Interviewer: The target is a glyoxalase/fosfomycin resistance/dioxygenase domain-containing protein from Terribacillus.

Target sequence: MFKIELFVHKLSASVVFYRCLLGKGCTAHDEKSALFKAEGSGSLLLTDEAVLHADHYFASMAESRKGKGVELILPVDDVEMVYNKFKNIYPDHIESKIIARPWGKLDFRVIDPDGYYVRVTS

Starting nanobody, numbered sequentially: DVQLQASGGGSVQAGGSLRLSCVASQNLRSFFSLGWYRQVPGSQRERVALIIDDAADYAGSVEGRFTISRDNAKNSIYLQMNNLKPEDSAVYYCRAYRNTNYWGQGTQVTVSS

Modelled complex:
């Protein structure tokens, strides 16, 4: 469906964060970027923001919170298992603890190292 | 069941180096995450360095000065600390996570001006 690219302040921090959240490693990684690919669920590309030229649309993101108005939705097979692992490693990044939502899904919410908001759901 | 033995702390002058070691009683590959944390009296433990698989990350305050590593053959986790500052003084704990966090006993690092 969509490929999503996030421009990040520190690539290594974001790679470790999403490795923890997704439960699997990058499918590709170099000095400037890291790609997480899942069969059937699209892809997440993390790109070091230092590569942005001054003319780039996102070049001045440092002035405001990144990802305003965007929520990344990550479906997982076992929300409780992911939540327990994540809270033991990144408790300071949990925005909303695990809860049953009115639409019948179980989810929790996290904020990544750059401020990107992620909903982890069944 | 899981035991982590930390060592290598001590006193050093600012600008100096120390290498912390942590020996695990089980195969390091059995853990999802390995790390080093530190705590100053009256504060919460803070994450200093973290490894998940082959990826490592560091707290901003130690970036470029500290390096986490492991030796799977020796079941050992290391923290190389260079260019130490007085604000690095703390008790340092190794940590391994599988289904819960397992903590070492801690080793004191003291950096004097």
């Amino acid at each position: 469906m969509f490929k999503i690219e996030l421009f990040v302040h520190k690539l290594s921090a974001s790679v470790v964060f999403y490795r923890c959240l997704l439960g699997k490693g990058c499918t590709a990684h170099d000095e400037k970027s890291a790609l997480f690919k899942a069969e059937g669920s699209g892809s997440l590309l993390l790109t070091d923001e230092a590569v942005l030229h001054a003319d780039h649309y996102f070049a001045s993101m440092a002035e405001s919170r990144k990802g305003k108005g965007v929520e990344l939705i990550l479906p997982v097979d076992d929300v409780e298992m992911v939540y327990n692992k994540f809270k033991n490693i990144y408790p300071d990044h949990i925005e909303s603890k695990i809860i049953a939502r009115p639409w019948g899904k179980l989810d929790f919410r996290v904020i990544d190292p750059d401020g990107y908001y992620v909903r982890v759901t069944s | 069941d899981v035991q982590l033995q930390a060592s290598g702390g001590g006193s050093v002058q600012a600008g100096g180096s120390l290498r912390l070691s942590c020996v695990a009683s089980q195969n390091l590959r059995s853990f999802f995450s390995l790390g080093w944390y530190r705590q100053v009296p009256g504060s919460q433990r803070e994450r200093v360095a973290l490894i998940i698989d082959d990826a490592a990350d560091y707290a901003g305050s130690v970036e470029g000065r500290f390096t986490i590593s492991r030796d799977n053959a020796k079941n050992s986790i290391y923290l190389q600390m260079n260019n130490l500052k007085p604000e690095d003084s703390a008790v340092y704990y190794c940590r391994a996570y599988r289904n819960t966090n397992y903590w070492g006993q801690g080793t004191q690092v003291t950096v004097s001006s």

Designer: Every structure and outcome here is a prediction, with no binding measurements behind it.

Interviewer: What happens with Y to A at position 58 and T to G at position 100 of the binder?

Designer: The modelled interaction gets stronger, and this becomes the running best. Position 58, in CDR2, hydrogen-bonds to the target's K10 through its backbone, which alanine does too. Position 100, in CDR3, makes no lasting contact either way. Some contacts elsewhere disappear, including binder E63's salt bridge to K10, so the gain is unexplained.

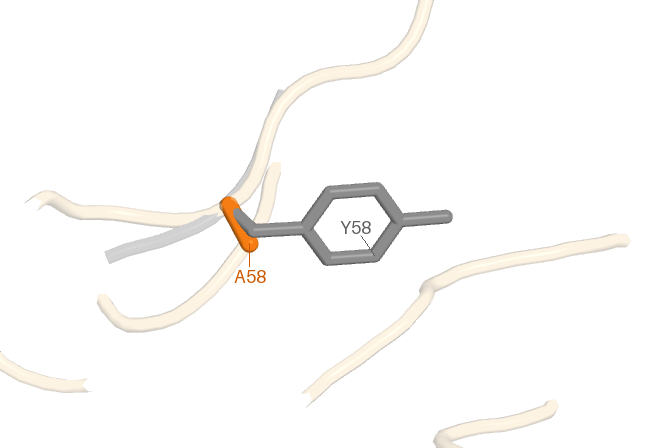
Y to A at position 58, with the old side chain gray, the new one orange, and no target residue (otherwise blue) near enough to draw. Each close-up shows one of several predicted models, with close polar atoms joined by dashes; the text follows the consensus of the predictions, so the two can differ.

Interviewer: And R to S at position 98?

Designer: Again the modelled interaction strengthens, and the mutation is kept. Neither residue steadily touches the target. However, neighboring Y97 gains a hydrogen bond to the target's N88 and packing against I89, while binder N101 loses its bond to N88. Perhaps serine lets CDR3 settle differently.

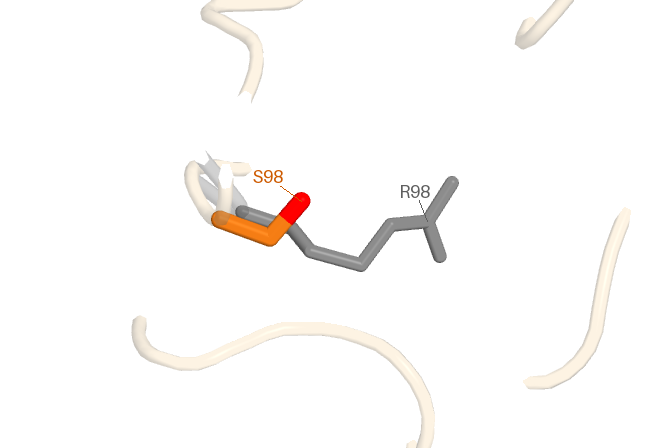
R to S at position 98, with no target residue nearby.

Interviewer: What about I to P at position 52 with Y to L at position 97?

Designer: The modelled interaction is much weaker, so the running best stands. I52 in CDR2 rests against the target's V16 and C20, and Y97 against K85, N88 and I89. The variant has no reliable placement. Proline could distort CDR2, and leucine lacks tyrosine's ring and hydroxyl, so either may be responsible.

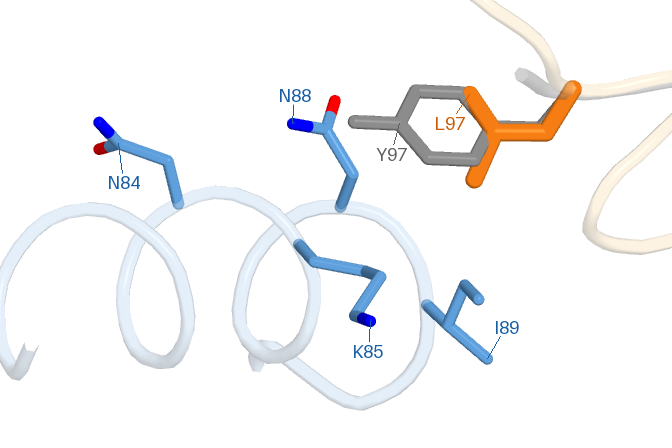
Y to L at position 97, overlaid on the earlier pose, beside target N84, K85, N88 and I89.

Interviewer: Suppose it is I to F at position 52 and Y to R at position 97?

Designer: That also weakens the modelled interaction greatly, leaving no trustworthy pose, and is dropped. Phenylalanine may crowd the target's V16 and C20, while arginine would bring positive charge near its K85.

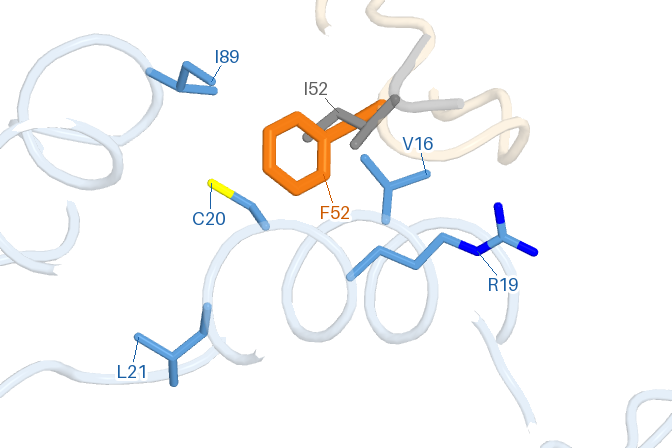
I to F at position 52, overlaid on the earlier pose, beside target V16, R19, C20, L21 and I89.

Interviewer: How does F to Y at position 32 fare?

Designer: The modelled interaction is essentially unchanged, and F32 stays. This CDR1 ring lies against the target's C20, K85 and I89. Tyrosine keeps the K85 contact and trades the other packing for a hydrogen bond to C20's backbone, apparently an even exchange.

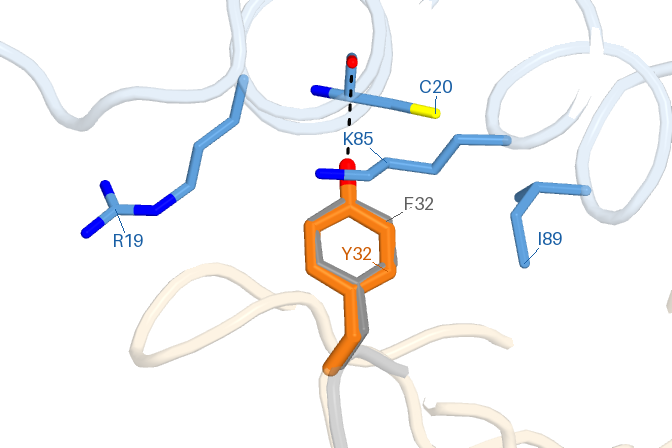
F to Y at position 32, beside target R19, C20, K85 and I89.

Interviewer: And F to R at position 32 with L to P at position 50?

Designer: A far weaker modelled interaction results, so neither is kept. L50 in CDR2 normally covers the target's V16, I89 and Y90, but the variant cannot be placed confidently. Arginine puts charge on a largely nonpolar patch, and proline may disrupt the binder's strand.

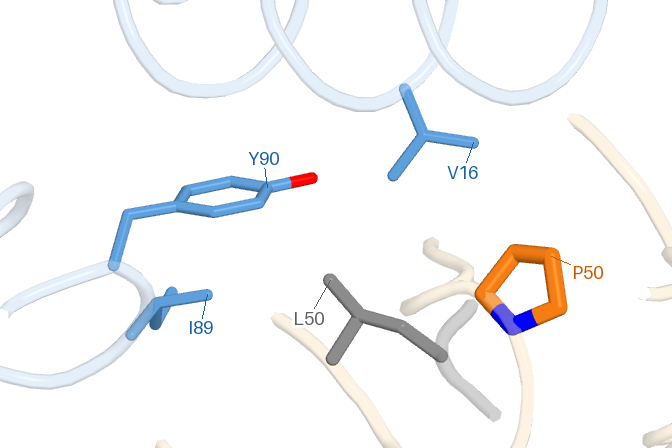
L to P at position 50, overlaid on the earlier pose, beside target V16, I89 and Y90.

Interviewer: What comes of F to W at position 32 and D to Q at position 57?

Designer: The modelled interaction weakens sharply, and the running best holds. D57 in CDR2 forms a salt bridge with the target's K10, hydrogen-bonds to S12 and the A13 backbone, and nestles against S12, A13 and V16. No dependable pose survives. Glutamine removes the charge, though tryptophan's bulk could also be responsible.

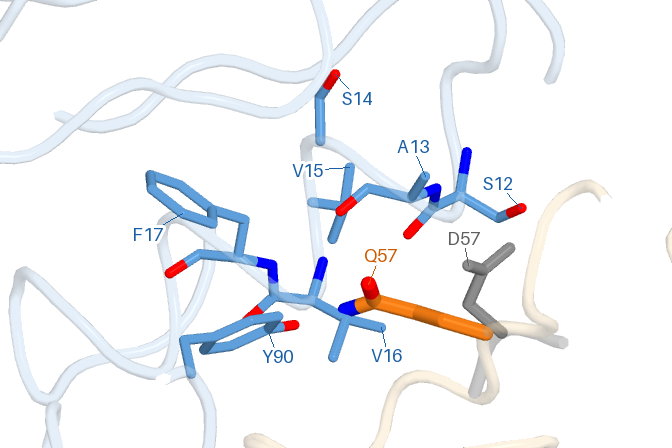
D to Q at position 57, overlaid on the earlier pose, beside target S12 through F17 and Y90.

Interviewer: Then F to M at position 32 with A to N at position 58?

Designer: The pair is discarded, as the modelled interaction becomes much weaker. No convincing pose emerges. Flexible methionine may replace the ring poorly against the target's C20, K85 and I89, or asparagine may disturb the backbone that reaches its K10.

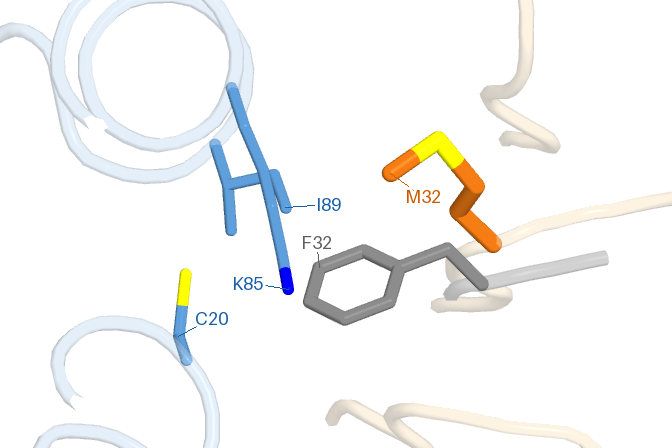
F to M at position 32, beside target C20, K85 and I89.

Interviewer: What about F to S at position 32 and D to H at position 57?

Designer: The modelled interaction is again far weaker, with no credible placement, so both are dropped. Serine is probably too small to fill the ring's space, and histidine offers no negative charge to the target's K10.

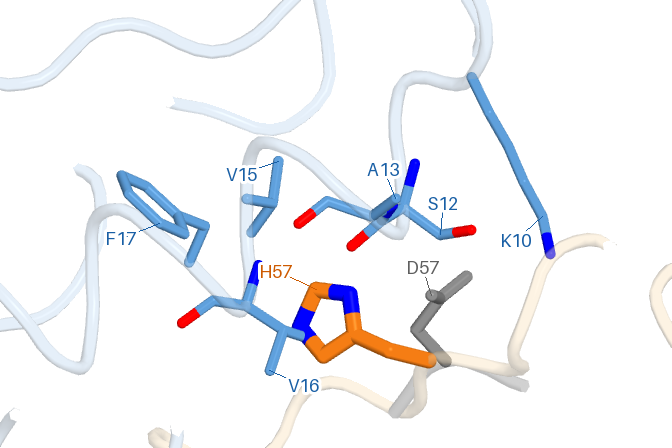
D to H at position 57, overlaid on the earlier pose, beside target K10, S12, A13, V15, V16 and F17.

Interviewer: And I to N at position 52 alone?

Designer: It weakens the modelled interaction and is not kept. Asparagine leaves the target's V16 and C20 and touches R19 instead. Binder D54 picks up contacts with the target's R19, G25 and C26, but these apparently cannot replace isoleucine's hydrophobic packing.

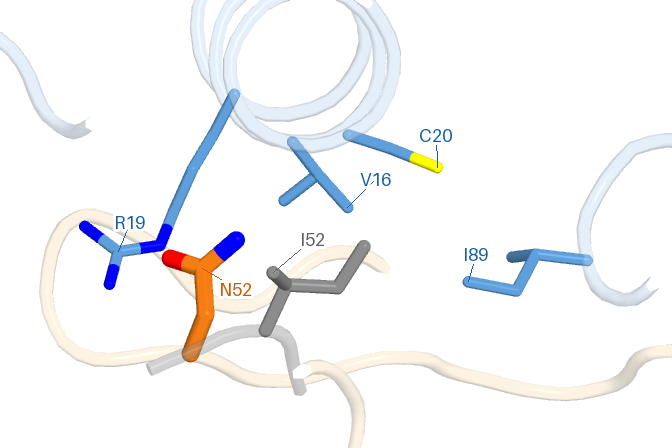
I to N at position 52, beside target V16, R19, C20 and I89.

Interviewer: How about R to Y at position 95 with Y to W at position 97?

Designer: The modelled interaction gets much weaker, and the running best remains. Both CDR3 residues give up hydrogen bonds to the target's N88, R95's being to the backbone. Y95 leans on the target's I89, and W97 shifts to N84 and K85. New contacts appear elsewhere, including binder Y37 bonding to I89's backbone, but losing the hold on N88 may matter more.

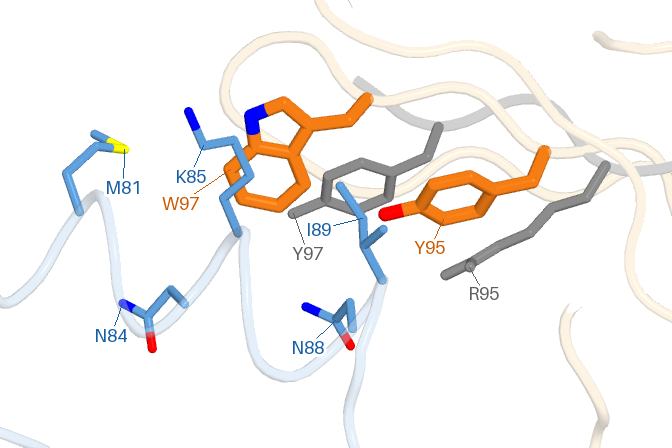
Y to W at position 97 and R to Y at position 95, beside target M81, N84, K85, N88 and I89.

Interviewer: What do A to I at position 55 and D to E at position 57 do?

Designer: They give a weaker modelled interaction and are set aside. Glutamate preserves the salt bridge and hydrogen bonds, while position 55 moves from the target's R19 to S12, V15 and V16. Binder E63 regains its salt bridge, but L50 loses the target's I89 and Y90, and I52 loses C20. The larger side chains may push CDR2 off that hydrophobic patch.

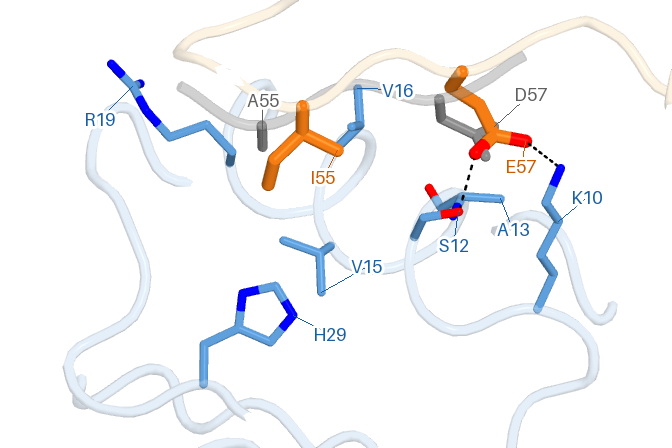
D to E at position 57 and A to I at position 55, beside target K10, S12, A13, V15, V16, R19 and H29.

Interviewer: And F to I at position 31 with L to M at position 34?

Designer: This time the modelled interaction gets stronger, giving a new running best. Neither CDR1 position holds a contact, before or after. Binder A55 gains the target's V16, and N101 takes over from Y97 in hydrogen-bonding to N88, while framework R47 loses the target's Y90 and D92. The effect looks indirect and cannot be assigned to either mutation.

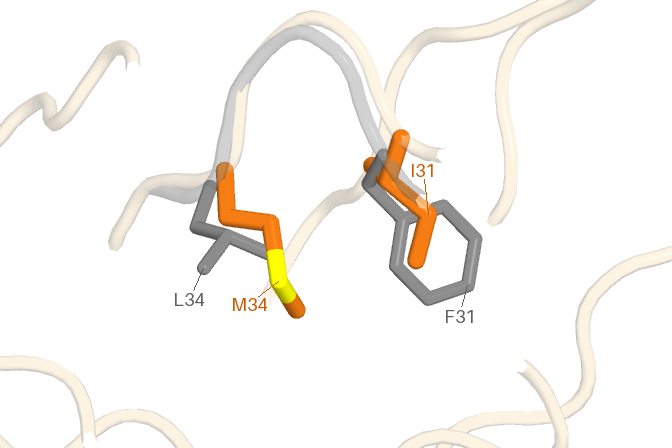
F to I at position 31 and L to M at position 34, with no target residue nearby.

Interviewer: What about N to R at position 101?

Designer: The modelled interaction weakens, so N101 stays. Arginine at this CDR3 position still hydrogen-bonds to the target's N88, so contacts do not explain it. Positive charge near the target's K87 is one possibility.

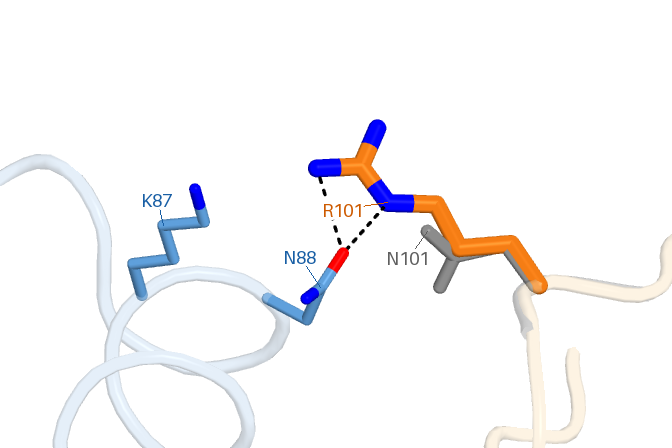
N to R at position 101, beside target K87 and N88.

Interviewer: And D to S at position 53 with N to D at position 101?

Designer: The modelled interaction is far weaker, and neither is retained. The variant has no reliable pose. Serine cannot form the salt bridge that D53 in CDR2 makes with the target's R19, and aspartate lacks asparagine's hydrogen-bond donor near N88. Either could matter.

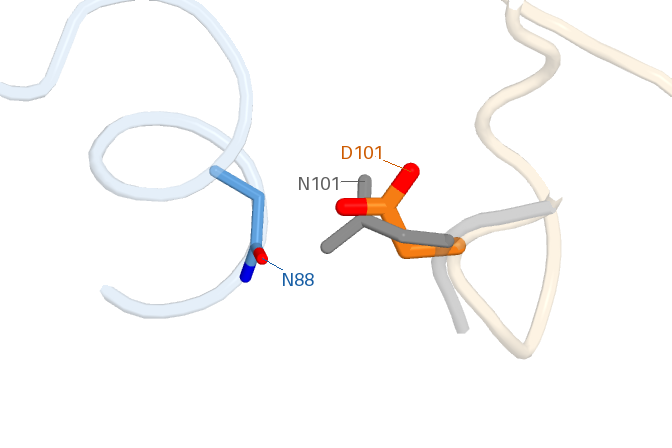
N to D at position 101, overlaid on the earlier pose, beside target N88.

Interviewer: How do I to T at position 52 and D to Y at position 57 turn out?

Designer: They weaken the modelled interaction greatly, with no trustworthy placement, and the running best stands. Threonine offers less nonpolar surface to the target's V16, R19 and C20, while tyrosine swaps the small acid serving its K10 and S12 for a bulky, neutral ring.

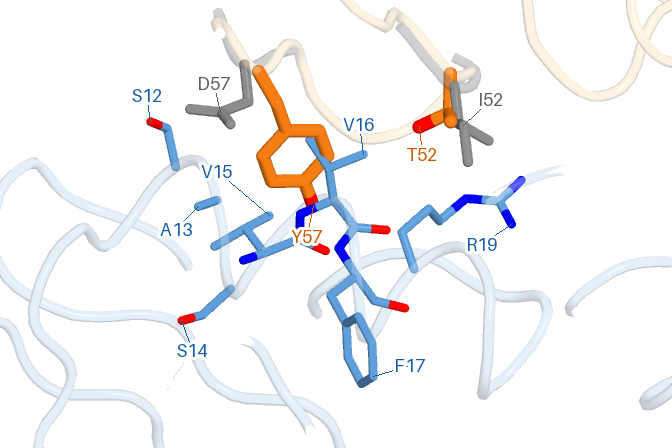
D to Y at position 57 and I to T at position 52, overlaid on the earlier pose, beside target S12 through F17 and R19.

Interviewer: Which design is best overall?

Designer: The one carrying I31, M34, A58, S98 and G100. Its modelled interaction is much stronger than the starting nanobody's, and its interface is confidently predicted.

Final sequence: DVQLQASGGGSVQAGGSLRLSCVASQNLRSIFSMGWYRQVPGSQRERVALIIDDAADAAGSVEGRFTISRDNAKNSIYLQMNNLKPEDSAVYYCRAYSNGNYWGQGTQVTVSS

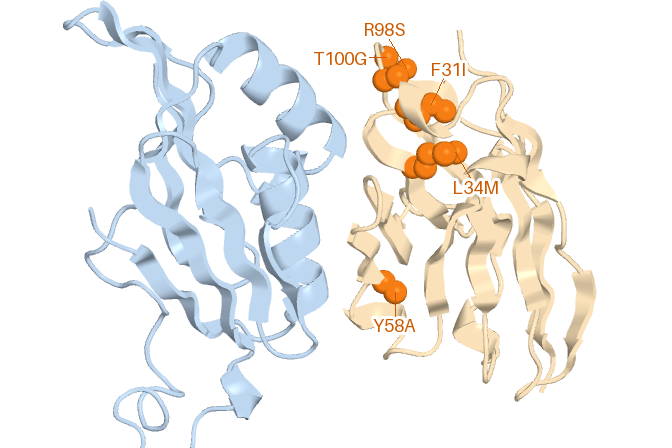
The final complex, with the target pale blue, the binder pale orange and side chains changed from the start as orange spheres.

Interviewer: So what does this target want from a binder?

Designer: The predictions favor hydrophobic cover for the target's V16, C20, I89 and Y90, supplied by binder L50, I52 and F32, with tyrosine tolerated at 32. They favor acids at binder 53 and 57, facing the target's R19 and K10, and a small residue at 55. Binder R95 and N101 hydrogen-bond to the target's N88, Y97 lies against K85 and N88, and R47 bonds to I89's backbone.

They disfavor asparagine at 52 and arginine at 101. Prolines in CDR2, removing either acid, and replacing Y97 also look risky, though these only appear in paired mutations. Every predicted gain comes from positions whose side chains make no steady target contact, so the predictions favor preserving the contacting side chains and varying their neighbors.